A tyrosine sits among the glutamates of a helix on our target, an ester cyclase from Halobacteria. Nearby strands, a pair of methionines and a glycine-rich loop complete a site that is part acidic, part greasy. The binder is a nanobody, numbered sequentially along its chain.

Target sequence: MTDTTTRSDGAELAQRLIEEVWSKGQLEVIDEIVSEDYVDYFAGEPNVRGREGLKEYVTETRESFPDFGKDIEGLVVNGDSVALRFTATGTHEGEYGGIEPTGKEISFAGSIFFHIDDGEITATYESADMLGLMEQLDAV

Starting nanobody: QVQLQESGGGLVQAGGSLRLSCAASGSVKHNSVWTWYRQAPGKQREWVATMILNFLLQYASSVEGRFTLSRDNAKNTVYLQMNSLKPEDTAVYYCNLRKAGTDYWGQGTQVTVSS

Structure prediction before any mutation:
């Protein structure tokens, strides 16, 4: 049995996290697609743990950038792994990293590697151009 | 509502190392700013190091190359690894967390570096 549904499910899980959770703020989707044992690693360090941790992280980001969104620029699947590149955008309308709202529109690139197990996202490994973001906010 | 507790201070010989920790008792947001300060007897408090967004690290010139910041968000804790300690590093070290425009301070931990 070749399980093409699993490969398709992985791409769909990743797309839902980006489009429904990050870009639309639909936090309840996290309970559907993310494992209770979930960990996000940002630049190699543990960043977020569990469903509640992820909800908080998304909420924080969208408080600073209420129109925050990620556009998928490419996506590949291999077995239980999904990788994608994105462009993130938003308008700086709330405090971020100690920086008062500037009203600036920001755009930065990143990538995410997803590990899928038993129909849920169990880990993400993120890298993003945070230096570029801070330069756009005149913080560096 | 957020309380900070520093730990890891103590007495160490010059050239030695200490690792300070600052643990928060409440929810700490990822867009928060963590800062270490120190104050030696009879001197003004001086800035030591700042961490913004888990990657933007800034250090006072007097400690750059010897001190390293890190954090573990799952433990709501930041660390200050202090290597090659000098007697002039003797001070009470304070951590500060800026969260949503509000500053929170710890009580401080004493670091004493003997010659």
């Amino acid at each position: 049995m070749t399980d093409t549904t699993t490969r398709s499910d992985g791409a769909e899980l990743a797309q839902r996290l980006i489009e429904e959770v990050w870009s639309k703020g639909q936090l309840e989707v996290i309970d559907e697609i993310v494992s209770e044992d979930y960990v996000d690693y940002f630049a190699g360090e543990p960043n977020v743990r569990g469903r509640e941790g992820l909800k908080e992280y998304v909420t924080e980001t969208r408080e600073s950038f209420p129109d925050f969104g990620k556009d998928i620029e490419g996506l590949v699947v291999n077995g239980d792994s999904v990788a994608l590149r994105f462009t993130a955008t938003g308008t700086h309308e709330g405090e971020y990293g100690g920086i008062e709202p500037t009203g600036k529109e920001i755009s930065f690139a990143g990538s995410i590697f997803f590990h899928i197990d038993d129909g849920e996202i169990t880990a993400t490994y993120e890298s993003a151009d945070m230096l570029g973001l801070m330069e756009q906010l005149d913080a560096v | 509502q957020v309380q900070l507790q520093e730990s890891g201070g103590g007495l160490v010989q010059a050239g030695g190392s200490l690792r300070l920790s600052c643990a928060a008792s409440g929810s700490v947001k990822h867009n928060s700013v963590w800062t270490w300060y120190r104050q030696a007897p009879g001197k003004q408090r001086e800035w030591v190091a700042t961490m913004i967004l888990n990657f933007l690290l800034q250090y006072a010139s007097s400690v750059e190359g010897r001190f390293t910041l890190s954090r573990d968000n799952a433990k709501n804790t930041v660390y200050l690894q202090m290597n090659s300690l000098k007697p002039e590093d003797t001070a009470v070290y304070y951590c500060n967390l800026r969260k949503a425009g509000t500053d929170y301070w710890g009580q401080g931990t004493q670091v004493t570096v003997s010659s």

Every structure and outcome here is computed; none comes from an experiment.

## Step 1: Ser27Tyr and Phe55Tyr

The binder's Ser27, in CDR1, has no steady contact, while Phe55, in CDR2, rests on the target's Met130 and Leu131. What happens if both become tyrosine?

Prediction: The pair is about neutral, and the start remains the running best. Tyr27 meets the target's Glu56 and hydrogen-bonds to Glu60, while Tyr55 touches Phe42 and Met130. Added contacts need not improve a design.

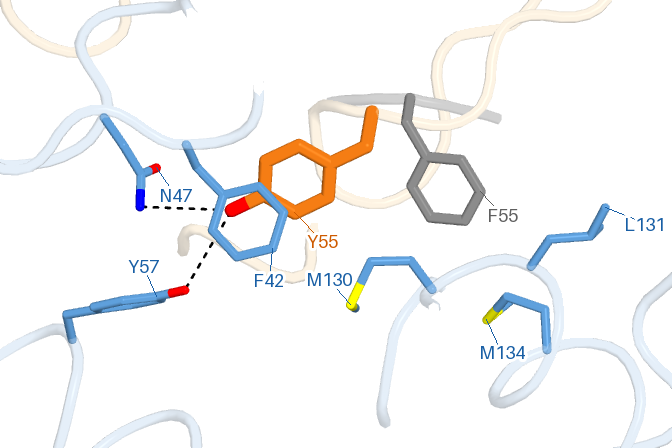
Phe55Tyr, with the old side chain gray, the new one orange, and target residues including Phe42, Met130 and Leu131 blue. Only one of the repeated predictions is pictured each time, with dashes for its possible hydrogen bonds; the description keeps to bonds found in a majority of the models.

## Step 2: Ser32Asn

Ser32, in CDR1, makes no lasting contact with the target. Does an asparagine here matter?

Prediction: The variant comes out far ahead and becomes the running best. Asn32 has no steady contact either, but its neighbour Asn31 gains hydrogen bonds to the target's Glu95 and Gly97 backbone, while losing a backbone-to-backbone bond with Gly97. The binder's Lys29 also loses its salt bridge to Glu63. The benefit may be indirect, through the shape of CDR1.

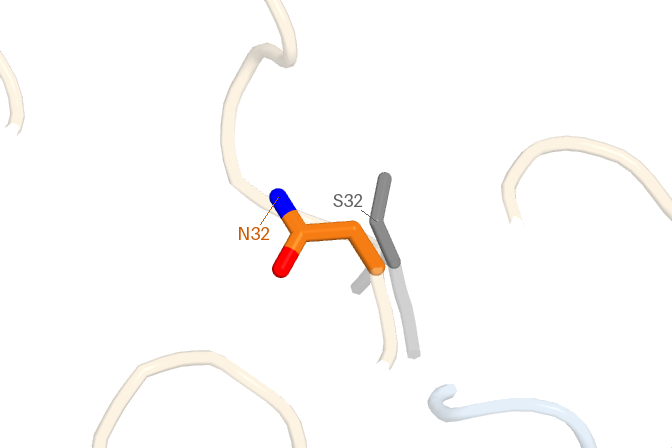
Ser32Asn, with no target residue near enough to draw.

## Step 3: His30Phe

His30, in CDR1, hydrogen-bonds to the backbone of the target's Asn47 and lies against Val48 and Tyr57. How does phenylalanine compare?

Prediction: It is expected to strengthen binding, and we keep it. Phe30 gives up the Asn47 bond, touches Val48, Glu56 and Tyr57, and retains a backbone bond to Glu60. The binder's Lys99 gains a salt bridge to Glu60. A nonpolar ring probably suits this patch better than a polar one.

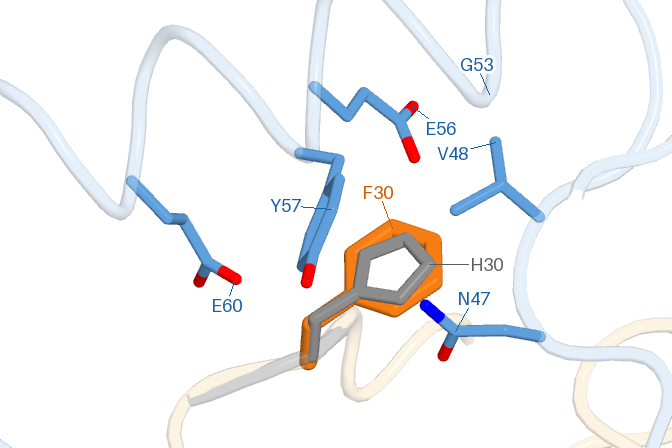
His30Phe beside the target's Asn47, Val48, Glu56 and Tyr57.

## Step 4: Phe30Ile

Phe30 now rests on the target's Val48, Glu56 and Tyr57. What does isoleucine, also nonpolar, do there?

Prediction: It falls far behind, so Phe30 stays. Ile30 touches Glu56, Tyr57 and Glu60, and the binder's Asn31 loses its bonds to Glu95. A branched chain may be a poor substitute for a flat ring.

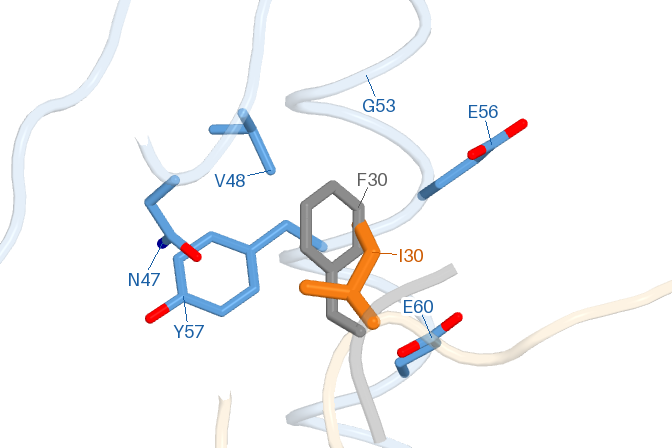
Phe30Ile near the target's Val48, Tyr57 and Glu60.

## Step 5: Asn54Gly and Phe55Leu

In CDR2, Asn54 grazes the target's Asn47, and Phe55 now contacts Phe42, Tyr57 and Met130. What follows from making both smaller?

Prediction: The pair is beneficial and joins the running best. Gly54 has no steady contact, and Leu55 keeps Phe42 and Met130. Glycine may ease the turn, or leucine may fit better; their effects cannot be separated.

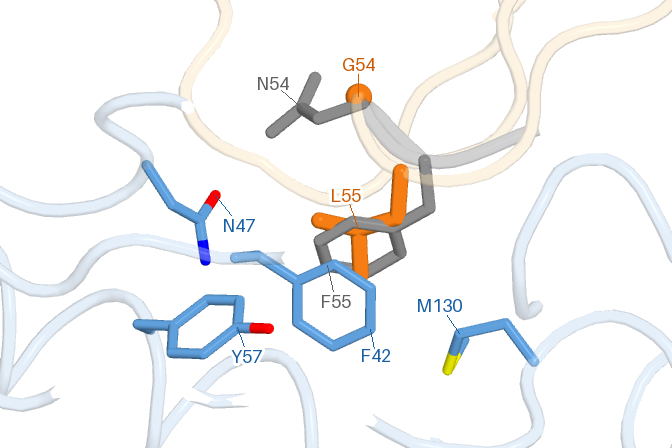
Phe55Leu and Asn54Gly with the target's Phe42, Asn47, Tyr57 and Met130.

## Step 6: Phe30Tyr

Phe30 lies against the target's Val48, Gly53, Glu56 and Tyr57. What difference does one hydroxyl make?

Prediction: The change is strongly deleterious and is dropped. Tyr30 keeps those partners and adds packing against Glu60. The binder's Asn31 trades bonds to Glu60 and the Glu95 backbone for bonds to Thr61 and Gly97. Accommodating a polar hydroxyl may be costly and may displace the loop.

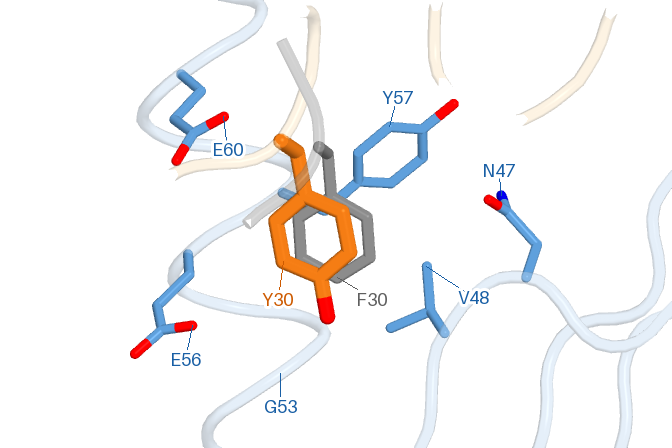
Phe30Tyr among the target's Val48, Gly53, Tyr57 and Glu60.

## Step 7: Leu56Arg

Leu56, in CDR2, leans on the target's Leu131 and Met134. How does a positive charge fare at this spot on an acidic protein?

Prediction: Arginine is expected to weaken binding greatly, so leucine stays. No reliable pose emerges, leaving the new contacts unknown. Plausibly, the nonpolar neighbours matter more than the target's overall charge.

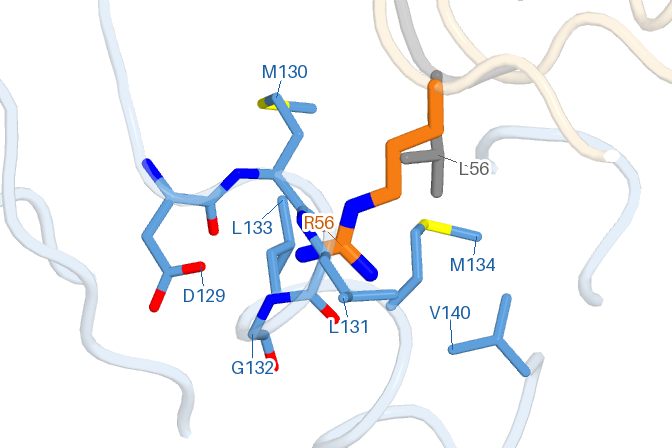
Leu56Arg laid onto the earlier design's pose, near the target's Leu131, Met134 and Val140.

## Step 8: Phe30Ile and Gln58Val

Phe30 covers the target's Val48, Gly53, Glu56 and Tyr57, while Gln58, in CDR2, only brushes Val140. What if they become isoleucine and valine?

Prediction: The variant lands far behind and is set aside. It cannot be placed with confidence. Losing the ring could suffice, given step 4, so valine's own effect is unknown.

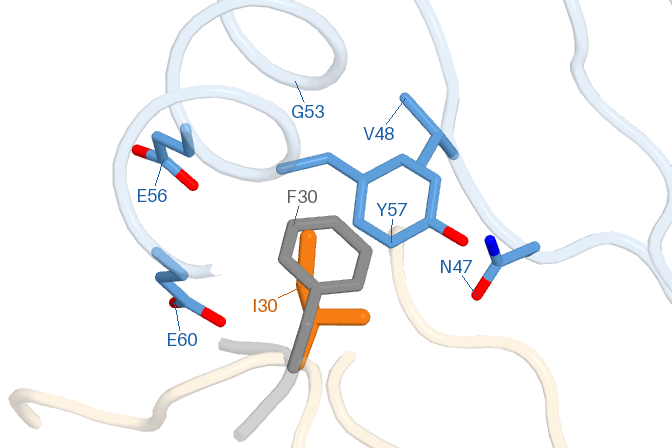
Phe30Ile with the target's Val48, Gly53, Glu56 and Tyr57.

## Step 9: Phe30Tyr and Val33Tyr

Phe30 occupies that same patch, and Val33, also in CDR1, touches the target's Gly97. What do two tyrosines bring?

Prediction: Together they are strongly deleterious, and the running best stands. Tyr30 keeps the ring's partners and Tyr33 reaches Gly97 and Gly98, but the binder's Asn31 rearranges its bonds and loses those to Glu95. The resemblance to step 6 suggests, without proving, that Tyr30 is responsible.

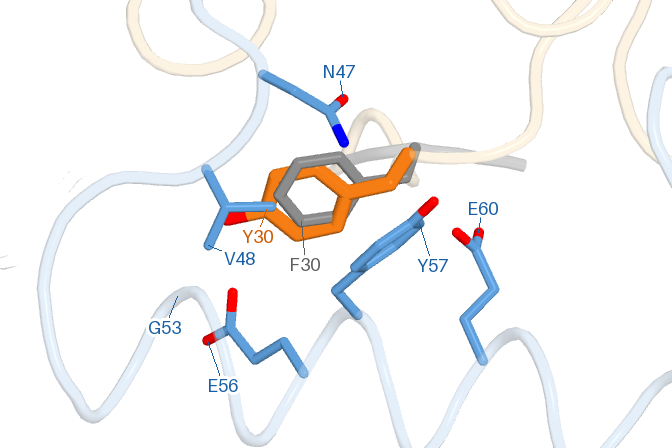
Phe30Tyr beside the target's Val48, Glu56 and Tyr57.

## Step 10: Leu56Gly

Leu56 contacts the target's Leu131 and Met134. What happens with no side chain there?

Prediction: Glycine trails by a wide margin and is not kept. The pose is uncertain, but this result and the arginine one together suggest that leucine's nonpolar packing helps seat this design.

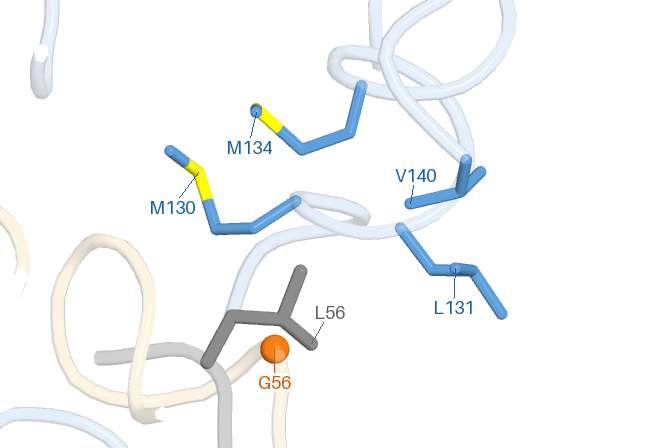
Leu56Gly near the target's Met130, Leu131, Met134 and Val140.

## Step 11: Phe30Ile

Phe30 still meets the target's Val48, Gly53, Glu56 and Tyr57. With Gly54 and Leu55 in the binder, how does isoleucine alone perform?

Prediction: Modelled binding is much weaker, and Phe30 remains. Ile30 packs against only Val48 and Tyr57, and the target's Glu60 loses its packing with Asn31 and its salt bridge with Lys99. Shape again seems to matter beyond greasiness.

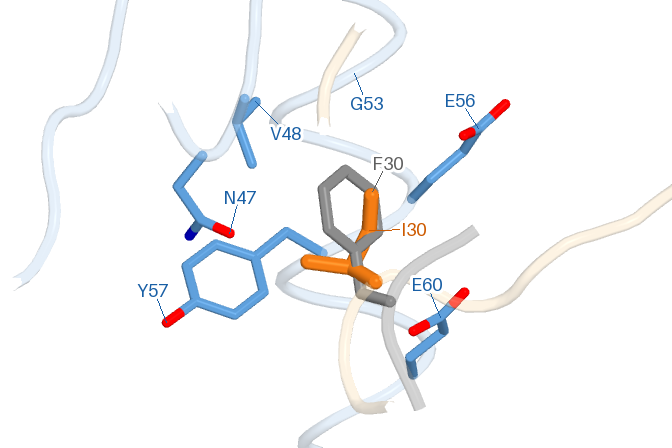
Phe30Ile facing the target's Val48, Tyr57 and Glu60.

## Step 12: Lys29Asn and Ile52Gln

Lys29, in CDR1, lies along the target's Glu56 and Glu60, and Ile52, in CDR2, touches Met134. What do two neutral amides do?

Prediction: The result is roughly level, so neither is adopted. Asn29 touches Tyr57 and hydrogen-bonds to Glu60, while Gln52 bonds to the Gly97 backbone. The pose shifts, moving Phe30 toward the target's Phe42. Gains and losses may cancel.

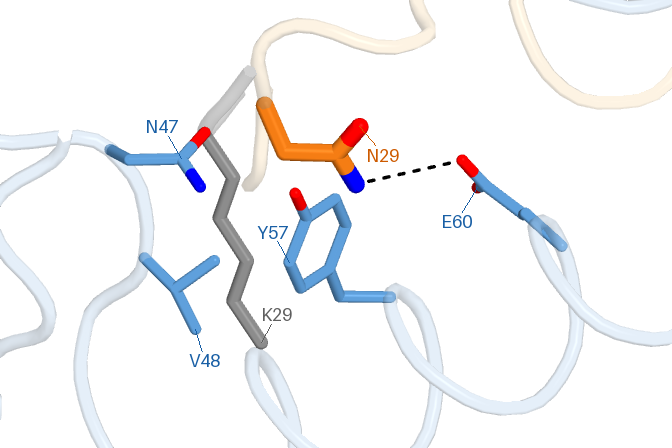
Lys29Asn, with the old binder laid onto the new pose, near the target's Tyr57 and Glu60.

## Step 13: Asn31Tyr and Leu53Phe

Asn31, in CDR1, hydrogen-bonds with the target's Glu60, Glu95 and Gly97 and touches Tyr96. Leu53, in CDR2, rests on Tyr96 and Gly97. How do aromatic rings fare in their places?

Prediction: The pair comes out far behind and is discarded. There is no dependable pose to inspect. Tyrosine probably cannot reproduce asparagine's compact bonding, though crowding by Phe53 could also contribute.

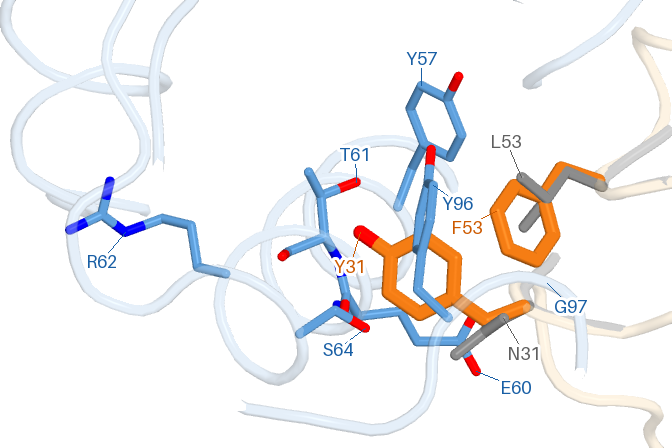
Asn31Tyr and Leu53Phe laid onto the earlier design's pose, by the target's Glu60, Tyr96 and Gly97.

## Step 14: Lys29Tyr and Leu55Phe

Lys29 contacts the target's Glu56 and Glu60, and Leu55 contacts Phe42 and Met130. What if the first becomes tyrosine and the second returns to phenylalanine?

Prediction: The pair is expected to strengthen binding and becomes the running best. In a shifted pose, Tyr29 lies against Asn47, Val48, Glu56, Tyr57 and Glu60, hydrogen-bonding to Glu56 and the Gly53 backbone. Phe30 moves onto the target's Phe42 and Asn47, while Phe55 has no steady contact. The contacts point toward Tyr29, but neither change is tested alone.

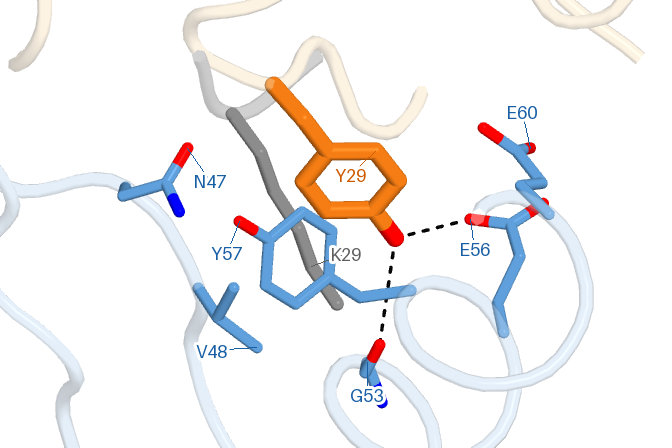
Lys29Tyr, with the old binder laid onto the new pose, among the target's Val48, Gly53, Glu56 and Tyr57.

## Step 15: Gly101Lys

Gly101, in CDR3, hydrogen-bonds through its backbone to the target's Glu95. What does lysine do beside this acid?

Prediction: It is deleterious, and glycine stays. Lys101 finds no steady partner, and the binder also loses backbone bonds from Ala100 to Glu95 and from Asn31 to Gly97. Glycine may permit a close approach that a side chain disturbs.

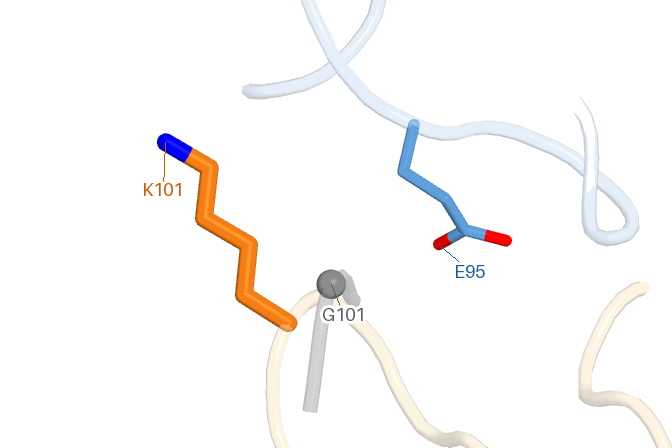
Gly101Lys beside the target's Glu95.

## What the predictions favor

The best design overall is that of step 14, far ahead of the start in the prediction and with a confidently modelled interface. It carries Lys29Tyr, His30Phe, Ser32Asn and Asn54Gly.

Final nanobody: QVQLQESGGGLVQAGGSLRLSCAASGSVYFNNVWTWYRQAPGKQREWVATMILGFLLQYASSVEGRFTLSRDNAKNTVYLQMNSLKPEDTAVYYCNLRKAGTDYWGQGTQVTVSS

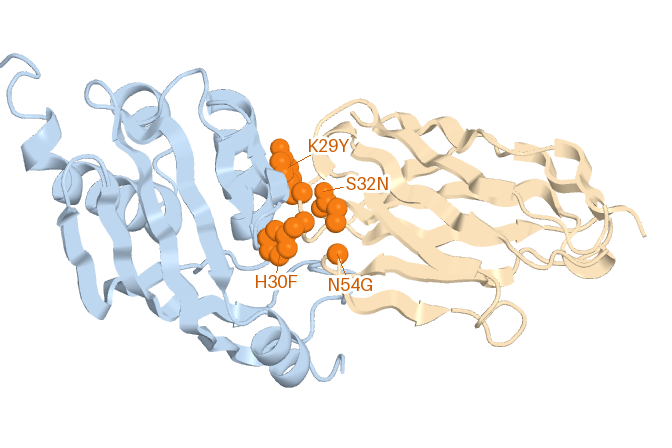
The final complex, target pale blue and binder pale orange, with side chains that differ from the start as orange spheres.

The predictions favor an interface centred on CDR1: tyrosine at 29 and phenylalanine at 30 around the target's Tyr57, and compact Asn31 and Val33 against the loop holding Gly97. Asparagine at 32 helps without steady contact. In CDR3, Arg98 pairs with the target's Glu100 and Lys99 with Glu56 and Glu60, while small Ala100 and Gly101 offer their backbones to Glu95. In CDR2, nonpolar Leu53 meets the target's Met134. Leucine is also preferred at 56, although that comparison predates the final pose, where it has no steady contact.

They disfavor isoleucine or tyrosine at 30, arginine or glycine at 56, the paired rings at 31 and 53, and lysine at 101. Even on this acidic target, positive charge appears useful only where it can reach a partner without costing nonpolar packing or backbone hydrogen bonds.